# A minibinder against a Flavobacterium outer membrane beta-barrel protein

The target is an outer membrane beta-barrel protein from Flavobacterium.

Target sequence: MKKTILLVFFLANLLAQAQNKIILSISSGATFSNIRGNDFAEENKYDFNYVGGIVIEKPINTNFSFVTGLHYENKSFKNEIDAAFFTNSMDPFVFNEGTLKVKVTLQYITIPVLFRYYFDKEKQFYFNAGPYLGFFLNTTTRVDGDKIKEDSNDIFKKIDFGWSLGIGKKFKITEKNKLSIELRDNLGLLNISDVPVQGNGTVKTNSFNLILGYEFNL

Starting binder: SYEKYIRDVILEIVKKIDPDVKDVDVYRSKDGDIIAETDDGKIYKFTDKDPLQSILFFLFDLPKR

Co-folded model of the target and the binder:
Amino acid sequence: MKKTILLVFFLANLLAQAQNKIILSISSGATFSNIRGNDFAEENKYDFNYVGGIVIEKPINTNFSFVTGLHYENKSFKNEIDAAFFTNSMDPFVFNEGTLKVKVTLQYITIPVLFRYYFDKEKQFYFNAGPYLGFFLNTTTRVDGDKIKEDSNDIFKKIDFGWSLGIGKKFKITEKNKLSIELRDNLGLLNISDVPVQGNGTVKTNSFNLILGYEFNL
Amino acid sequence: SYEKYIRDVILEIVKKIDPDVKDVDVYRSKDGDIIAETDDGKIYKFTDKDPLQSILFFLFDLPKR
């Protein structure tokens, strides 16, 4: 009897808090990412992938919010290997033709910790800024679409850290629901290589996100 | 291990060119090139200007021969 009343009272307080102070969204989008931090890393090309997750916004005052969330973020990069660079010592007159596409994908859980500023009275246009923390999940390598069998998870550090900056706009759909579009840059500041890099260099991520969000009024 | 990872990446690349290859032994030459010796005695050389090093830069401590 009393335990049931306590549970109902607890749930009522959670609902009141959500209704009053917390905004929840689901999100998905595209990533456009690469690596940097040494001369070889910077010869790679930006590659497209996807991101998705949840966004939690807590309004602080009229123009400012605290924003966090959980995103499954794929940070990939690519290059093309020209077959003409391959030499065969047994037959020096054979010329290799074509290109081989190599794609490396790093999979993270990304937790941003952002301050959001709304430029307008109706809270439509905003800017986000703050750090992010990334937790490494897995890596895959594909050569012309064929996945390499060896799991290379031990060559990357488990933690990524950097700055997250974004601009976005919200659109009211109904009284309770909004749609958002945001352009966000996750600029990695931490060396993510867990193995030696030539020249005592570093490997750092950069991931541009184009994110669509669907906001629920709890 | 990262050594096995490098071998597997290079083997997959070599197999796209030479499908009969089953295994490679990978090392770095004194000139800095990446050398793949196949199980059937062929030698494939990836020069220091090859984009392969841009992908595998983090695994660069291959033994020299």

All structures and all effects of mutations described here are computed, not measured.

## The first helix, third strand and tail

The first mutant combines G41S and F58L. The binder's Gly41, in its third strand, grazes the target's Met90, while Phe58, in its tail, rests on the target's Ile155, Phe156 and Val195. As a result of these mutations, predicted affinity is neither gained nor lost, and the starting binder remains the best design so far. Ser41 still grazes Met90, and Leu58 only brushes the target's Gln198. The aromatic ring at 58 seems dispensable despite its hydrophobic contacts.

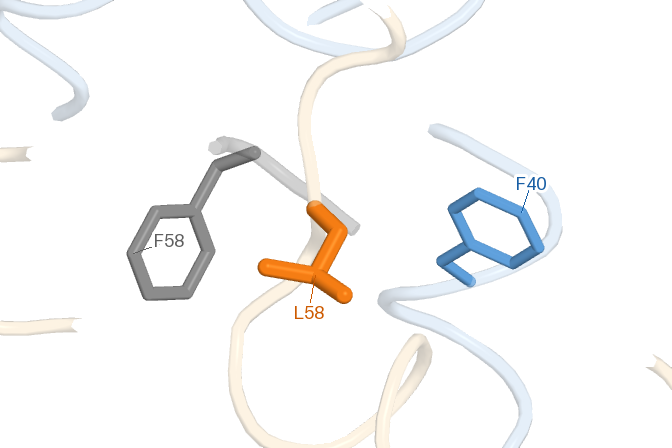
F58L near the target's Phe40, with the old binder overlaid on the new pose; old side chains are gray, new ones orange and target residues blue. These views use one predicted model apiece and draw its polar contacts as dashes; a bond that most other predictions lack is treated as absent in the text.

S1H, K4R and Y5S alter the start of the first helix. Ser1 skims the target's Glu150 and Asp154, Lys4 lies against Glu150, and Tyr5 hydrogen-bonds to the target's Thr141 while packing on Ser152 and Ile155. This binder is a weaker predicted hit and is set aside. The pose shifts: His1 bonds to the target's Arg142 and Arg4 forms a salt bridge with its Asp146, but Ser5 makes little contact. The new polar links may not repay the loss of the tyrosine ring.

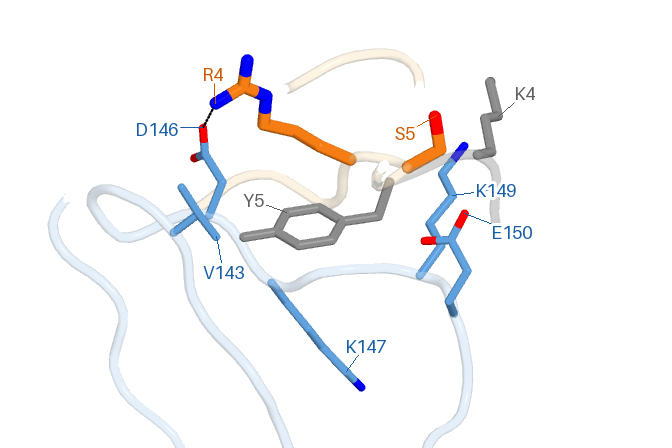
Y5S and K4R, old binder overlaid on the new pose, with the target's Asp146, Lys147, Lys149 and Glu150.

V9N and K42D change Val9, which lightly touches the target's Thr141 and Ile148, and Lys42, which leans on its Met90. The variant's engagement with the target likely fades sharply, and no reliable pose emerges. Asparagine may suit a partly buried helix position poorly, and aspartate lacks lysine's long aliphatic stem, but the two effects cannot be separated.

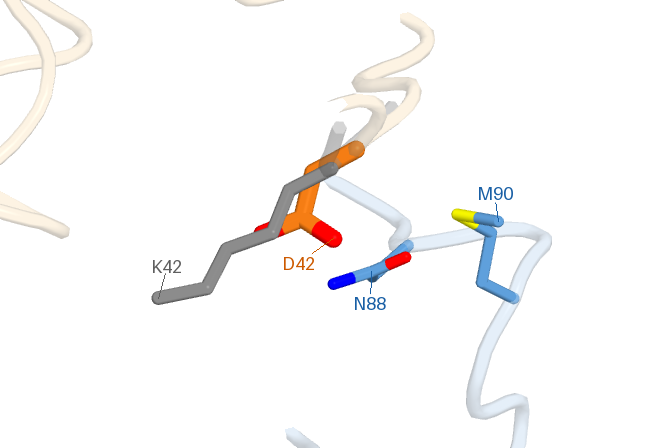
K42D with the target's Asn88 and Met90.

The next mutant carries K16E and I43V. Lys16 lies across the target's Leu100 and Val143 and forms a salt bridge with Asp146; Ile43 makes a backbone hydrogen bond with the target's Ser89. With these mutations, predicted affinity is lost. Glu16 still reaches Leu100 but brings a negative charge close to the target's Asp144 and Asp146, and Val43 loses the backbone bond. Trading attraction for repulsion is the likelier cause.

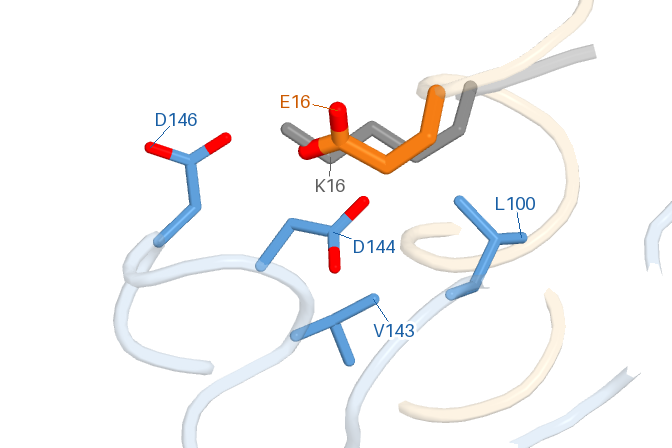
K16E with the target's Leu100, Val143, Asp144 and Asp146.

## Where the two helices meet the barrel

I13D, L52W and I55W replace aliphatic side chains in both helices. Ile13 nestles among the target's Ile81, Phe86, Leu100 and Val143, while Leu52 contacts its Ile81 and Ile55 its Val102. The resulting binder is a far weaker predicted hit, with no dependable pose. Burying a carboxylate among nonpolar groups is costly, and the tryptophans may also crowd the interface.

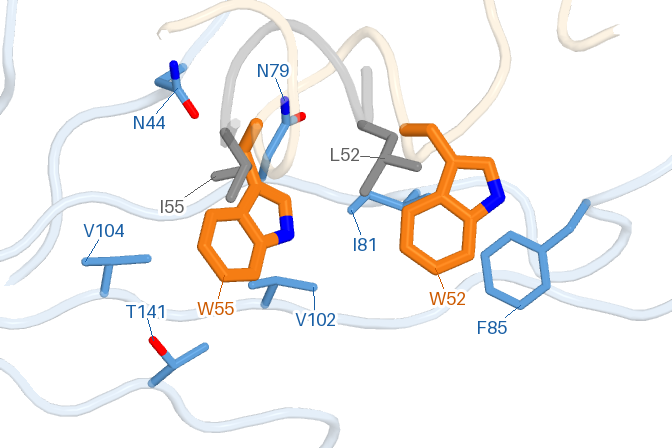
I55W and L52W with the target's Asn44, Asn79, Ile81 and Val102.

L52I and S54L both fall in the second helix, where Leu52 touches the target's Ile81 and Ser54 hydrogen-bonds to its Asn44 and Asn79. This variant's engagement likely fades. Ile52 keeps the Ile81 contact, whereas Leu54 gives up those hydrogen bonds and presses on the target's Phe40 and Glu43. A bulky side chain may fit poorly in this polar corner.

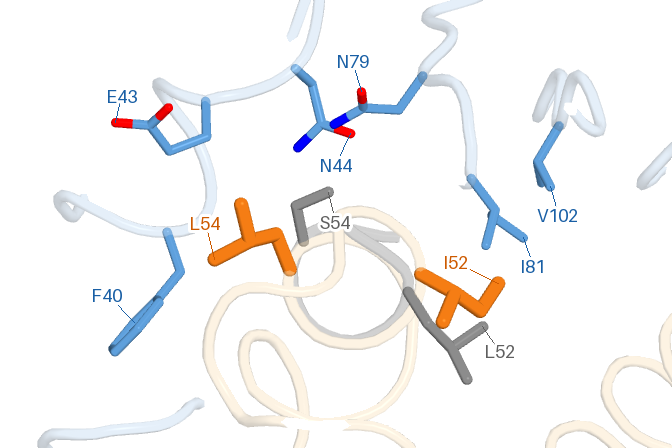
S54L and L52I with the target's Phe40, Glu43, Asn44, Asn79 and Ile81.

K4Y, K16R and Y44W involve Lys4, beside the target's Glu150, Lys16, paired with its Asp146, and Tyr44, resting on its Asn88. After these mutations, computed affinity is essentially unchanged, and they are not kept. Tyr4 stays on Glu150, and Trp44 spreads over the target's Phe86, Thr87 and Asn88. Arg16 preserves the salt bridge and bonds to the backbone of the target's Val143, suggesting that either positive residue serves here.

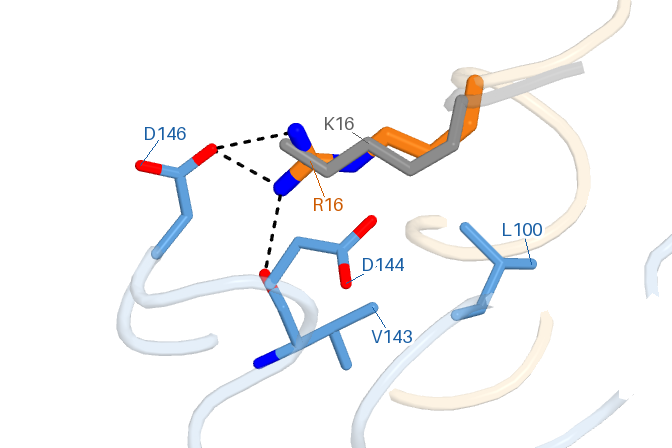
K16R with the target's Leu100, Val143, Asp144 and Asp146.

I55T and L59A shrink Ile55, which sits on the target's Val102, and Leu59, which barely reaches its Pro196. The binder is a comparable predicted hit and is not carried forward. Thr55 retains Val102 and adds a hydrogen bond to the target's Asn79, perhaps offsetting the cost of burying a hydroxyl. Ala59 makes only glancing contacts.

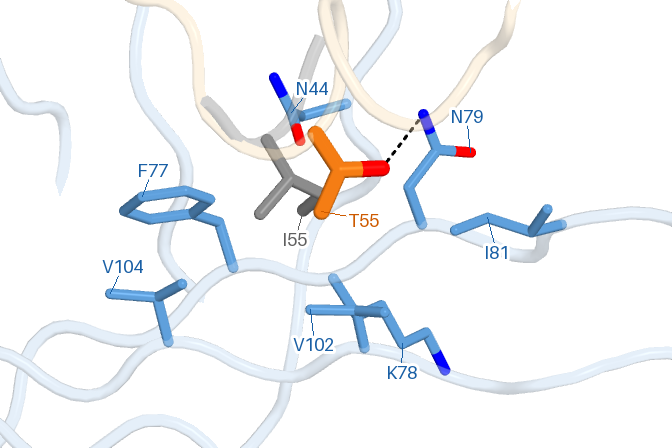
I55T with the target's Asn79, Ile81, Val102 and Val104.

K4R returns, now with Y5H and I13A. Lys4 borders the target's Glu150, Tyr5 bonds to its Thr141, and Ile13 fills the patch around its Ile81 and Val143. The variant's engagement likely weakens. Arg4 gains a salt bridge with Glu150, but His5 leaves Thr141 to bond with the target's Ser152, and Ala13 scarcely reaches the patch. Lost packing probably outweighs the added charge pair.

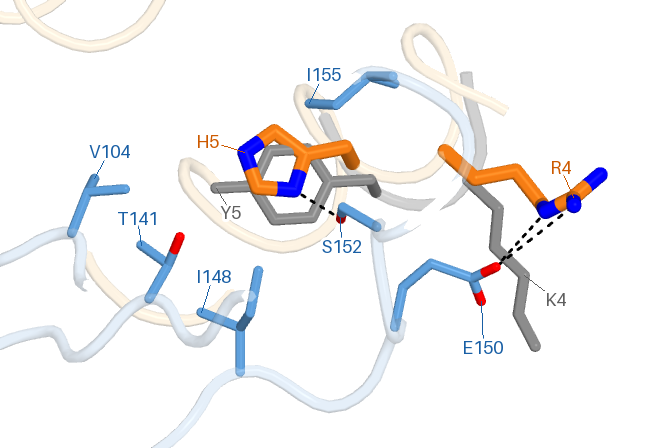
Y5H and K4R with the target's Thr141, Glu150, Ser152 and Ile155.

Y5L, E12V and S54I remove polar groups. Tyr5 bonds to the target's Thr141, Glu12 covers its Val143 and Ile148 close to the like-charged Asp146, and Ser54 bonds to its Asn44 and Asn79. As a result, predicted affinity drops and the pose becomes uncertain. No single cause can be assigned, though the result fits the earlier losses on replacing Tyr5 or enlarging residue 54.

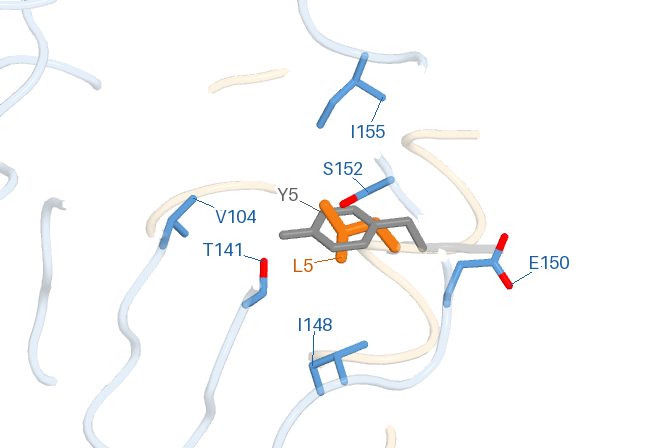
Y5L with the target's Thr141, Ile148, Ser152 and Ile155.

## The second helix and its neighbours

V9L, Y44F and I55V are conservative exchanges. Val9 skims the target's Thr141 and Ile148, Tyr44 rests on its Asn88, and Ile55 on its Val102. This binder is a stronger predicted hit and becomes the best design so far. Leu9 extends light contact to the target's Val102 and Val143, Phe44 has no consistent partner, and Val55 packs on the target's Asn79 and Ile81 as well as Val102. The helices may seat more snugly, although no mutation can be credited alone.

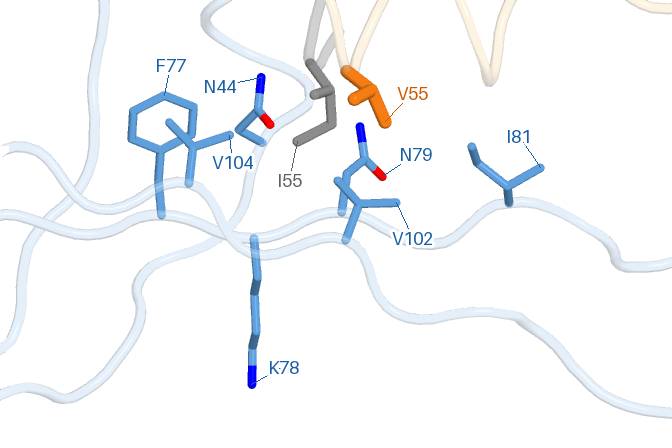
I55V with the target's Asn79, Ile81, Val102 and Val104.

D50K and S54G are made on that background. Asp50 has no stable contact, while Ser54 now hydrogen-bonds to the target's Glu43 and, through its backbone, to Asn44. The variant's engagement likely intensifies, making it the best design so far. Lys50 lies against Glu43, Gly54 keeps the Asn44 bond, and the binder's Pro51 gains a backbone bond to the target's Asn79. Reversing the charge near Glu43 may help, as may a closer approach allowed by glycine. Evidently the serine hydroxyl is not required.

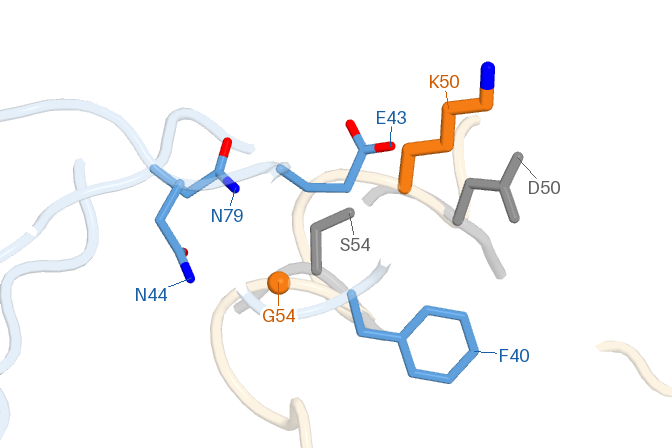
S54G and D50K with the target's Phe40, Glu43, Asn44 and Asn79.

I43T and Q53Y change Ile43, now just brushing the target's Phe86 and Thr87, and Gln53, which lies on its Phe40. With this pair, affinity is predicted neither to rise nor to fall, so it is not adopted. Thr43 forms a backbone bond with Phe86 and Tyr53 stays on Phe40. Contacts lost elsewhere, including the binder's Phe57 with the target's Val197, may cancel any benefit.

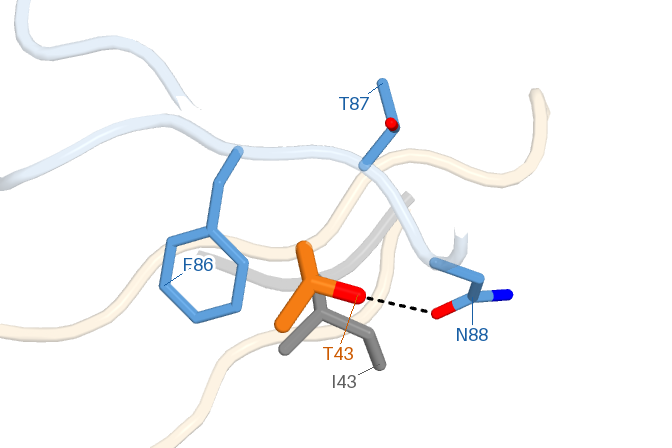
I43T with the target's Phe86, Thr87 and Asn88.

I43T appears again, paired with V55L. Ile43 is at the fringe of the interface, and Val55 touches the target's Val102 and bonds through its backbone to Asn44. The binder is a stronger predicted hit, and both mutations enter the best design so far. Thr43 makes only faint contact, while Leu55 packs on the target's Asn79 and Val102. The binder's Ile13 gains the target's Ile81 and Val102, and its Leu56 gains a backbone bond to Gln198. Leucine's reach and preference for helices offer a plausible explanation, though its effect is not isolated.

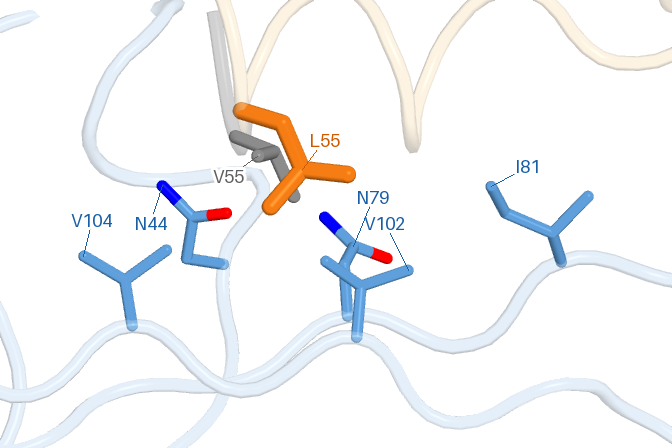
V55L with the target's Asn44, Asn79, Ile81 and Val102.

## The loops and the first helix

E12H and F57P alter Glu12, on the target's Val143 and Ile148 near Asp146, and Phe57, which is enclosed by the target's Ile35, Phe40, Ile155, Phe156, Val197 and Val203 and makes a backbone bond with Gln198. This variant's engagement likely falls steeply. His12 preserves the packing and removes the like-charge pairing. Pro57 keeps the backbone bond but vacates the hydrophobic pocket, which is the probable cause.

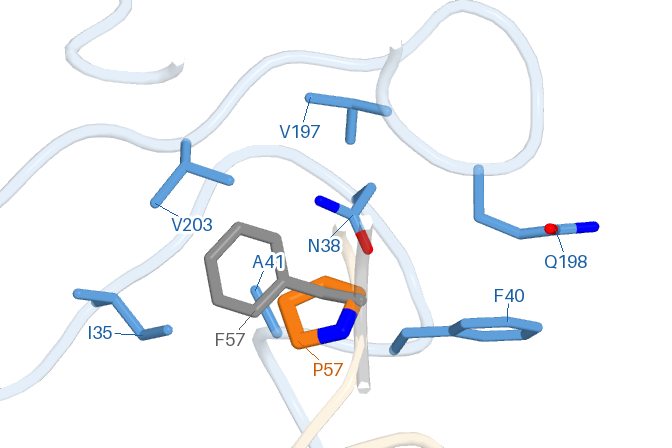
F57P with the target's Ile35, Phe40, Val197, Gln198 and Val203.

Y2N and K45M replace Tyr2, which covers the target's Ile155 and Val195, and Lys45, which grazes its Phe85 and Phe86. As a result, predicted affinity is neither gained nor lost, and the best design so far stands. Asn2 hardly reaches Ile155, while Met45 settles on Phe85. The changes may offset each other, or both positions may matter little.

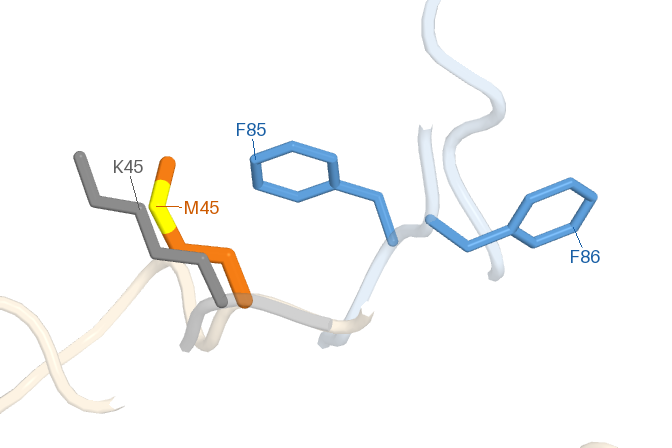
K45M with the target's Phe85 and Phe86.

## What the target asks of a binder

The best design overall carries V9L, I43T, Y44F, D50K, S54G and I55L. It has a confidently modelled interface and is predicted to bind far better than the starting binder.

Final binder: SYEKYIRDLILEIVKKIDPDVKDVDVYRSKDGDIIAETDDGKTFKFTDKKPLQGLLFFLFDLPKR

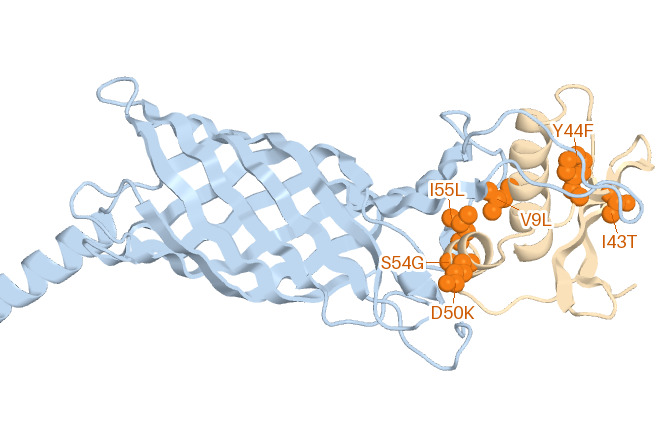
The final complex, with the target pale blue, the binder pale orange and side chains that differ from the start as orange spheres.

Because mutations always come in groups, each preference is an inference. The predictions favor a nonpolar centre: Phe57 in the pocket lined by the target's Ile35, Phe40 and Phe156, and Ile13 with a medium aliphatic residue at 55, here leucine, around its Ile81 and Val102. They also favor Tyr5 against the target's Thr141, lysine or arginine at 16 facing its Asp146, and glycine at 54 with lysine at 50 beside its Asn44 and Glu43. Binder positions 2, 44, 45, 53, 58 and 59 appear more tolerant.

The predictions argue against a negative charge at 16, a charged or truncated side chain at 13, bulky residues at 54, and replacing Tyr5 or Phe57. They also caution against asparagine at 9 with aspartate at 42, and against tryptophans at 52 and 55. In these models, added polar contacts do not make up for lost packing at the main anchors.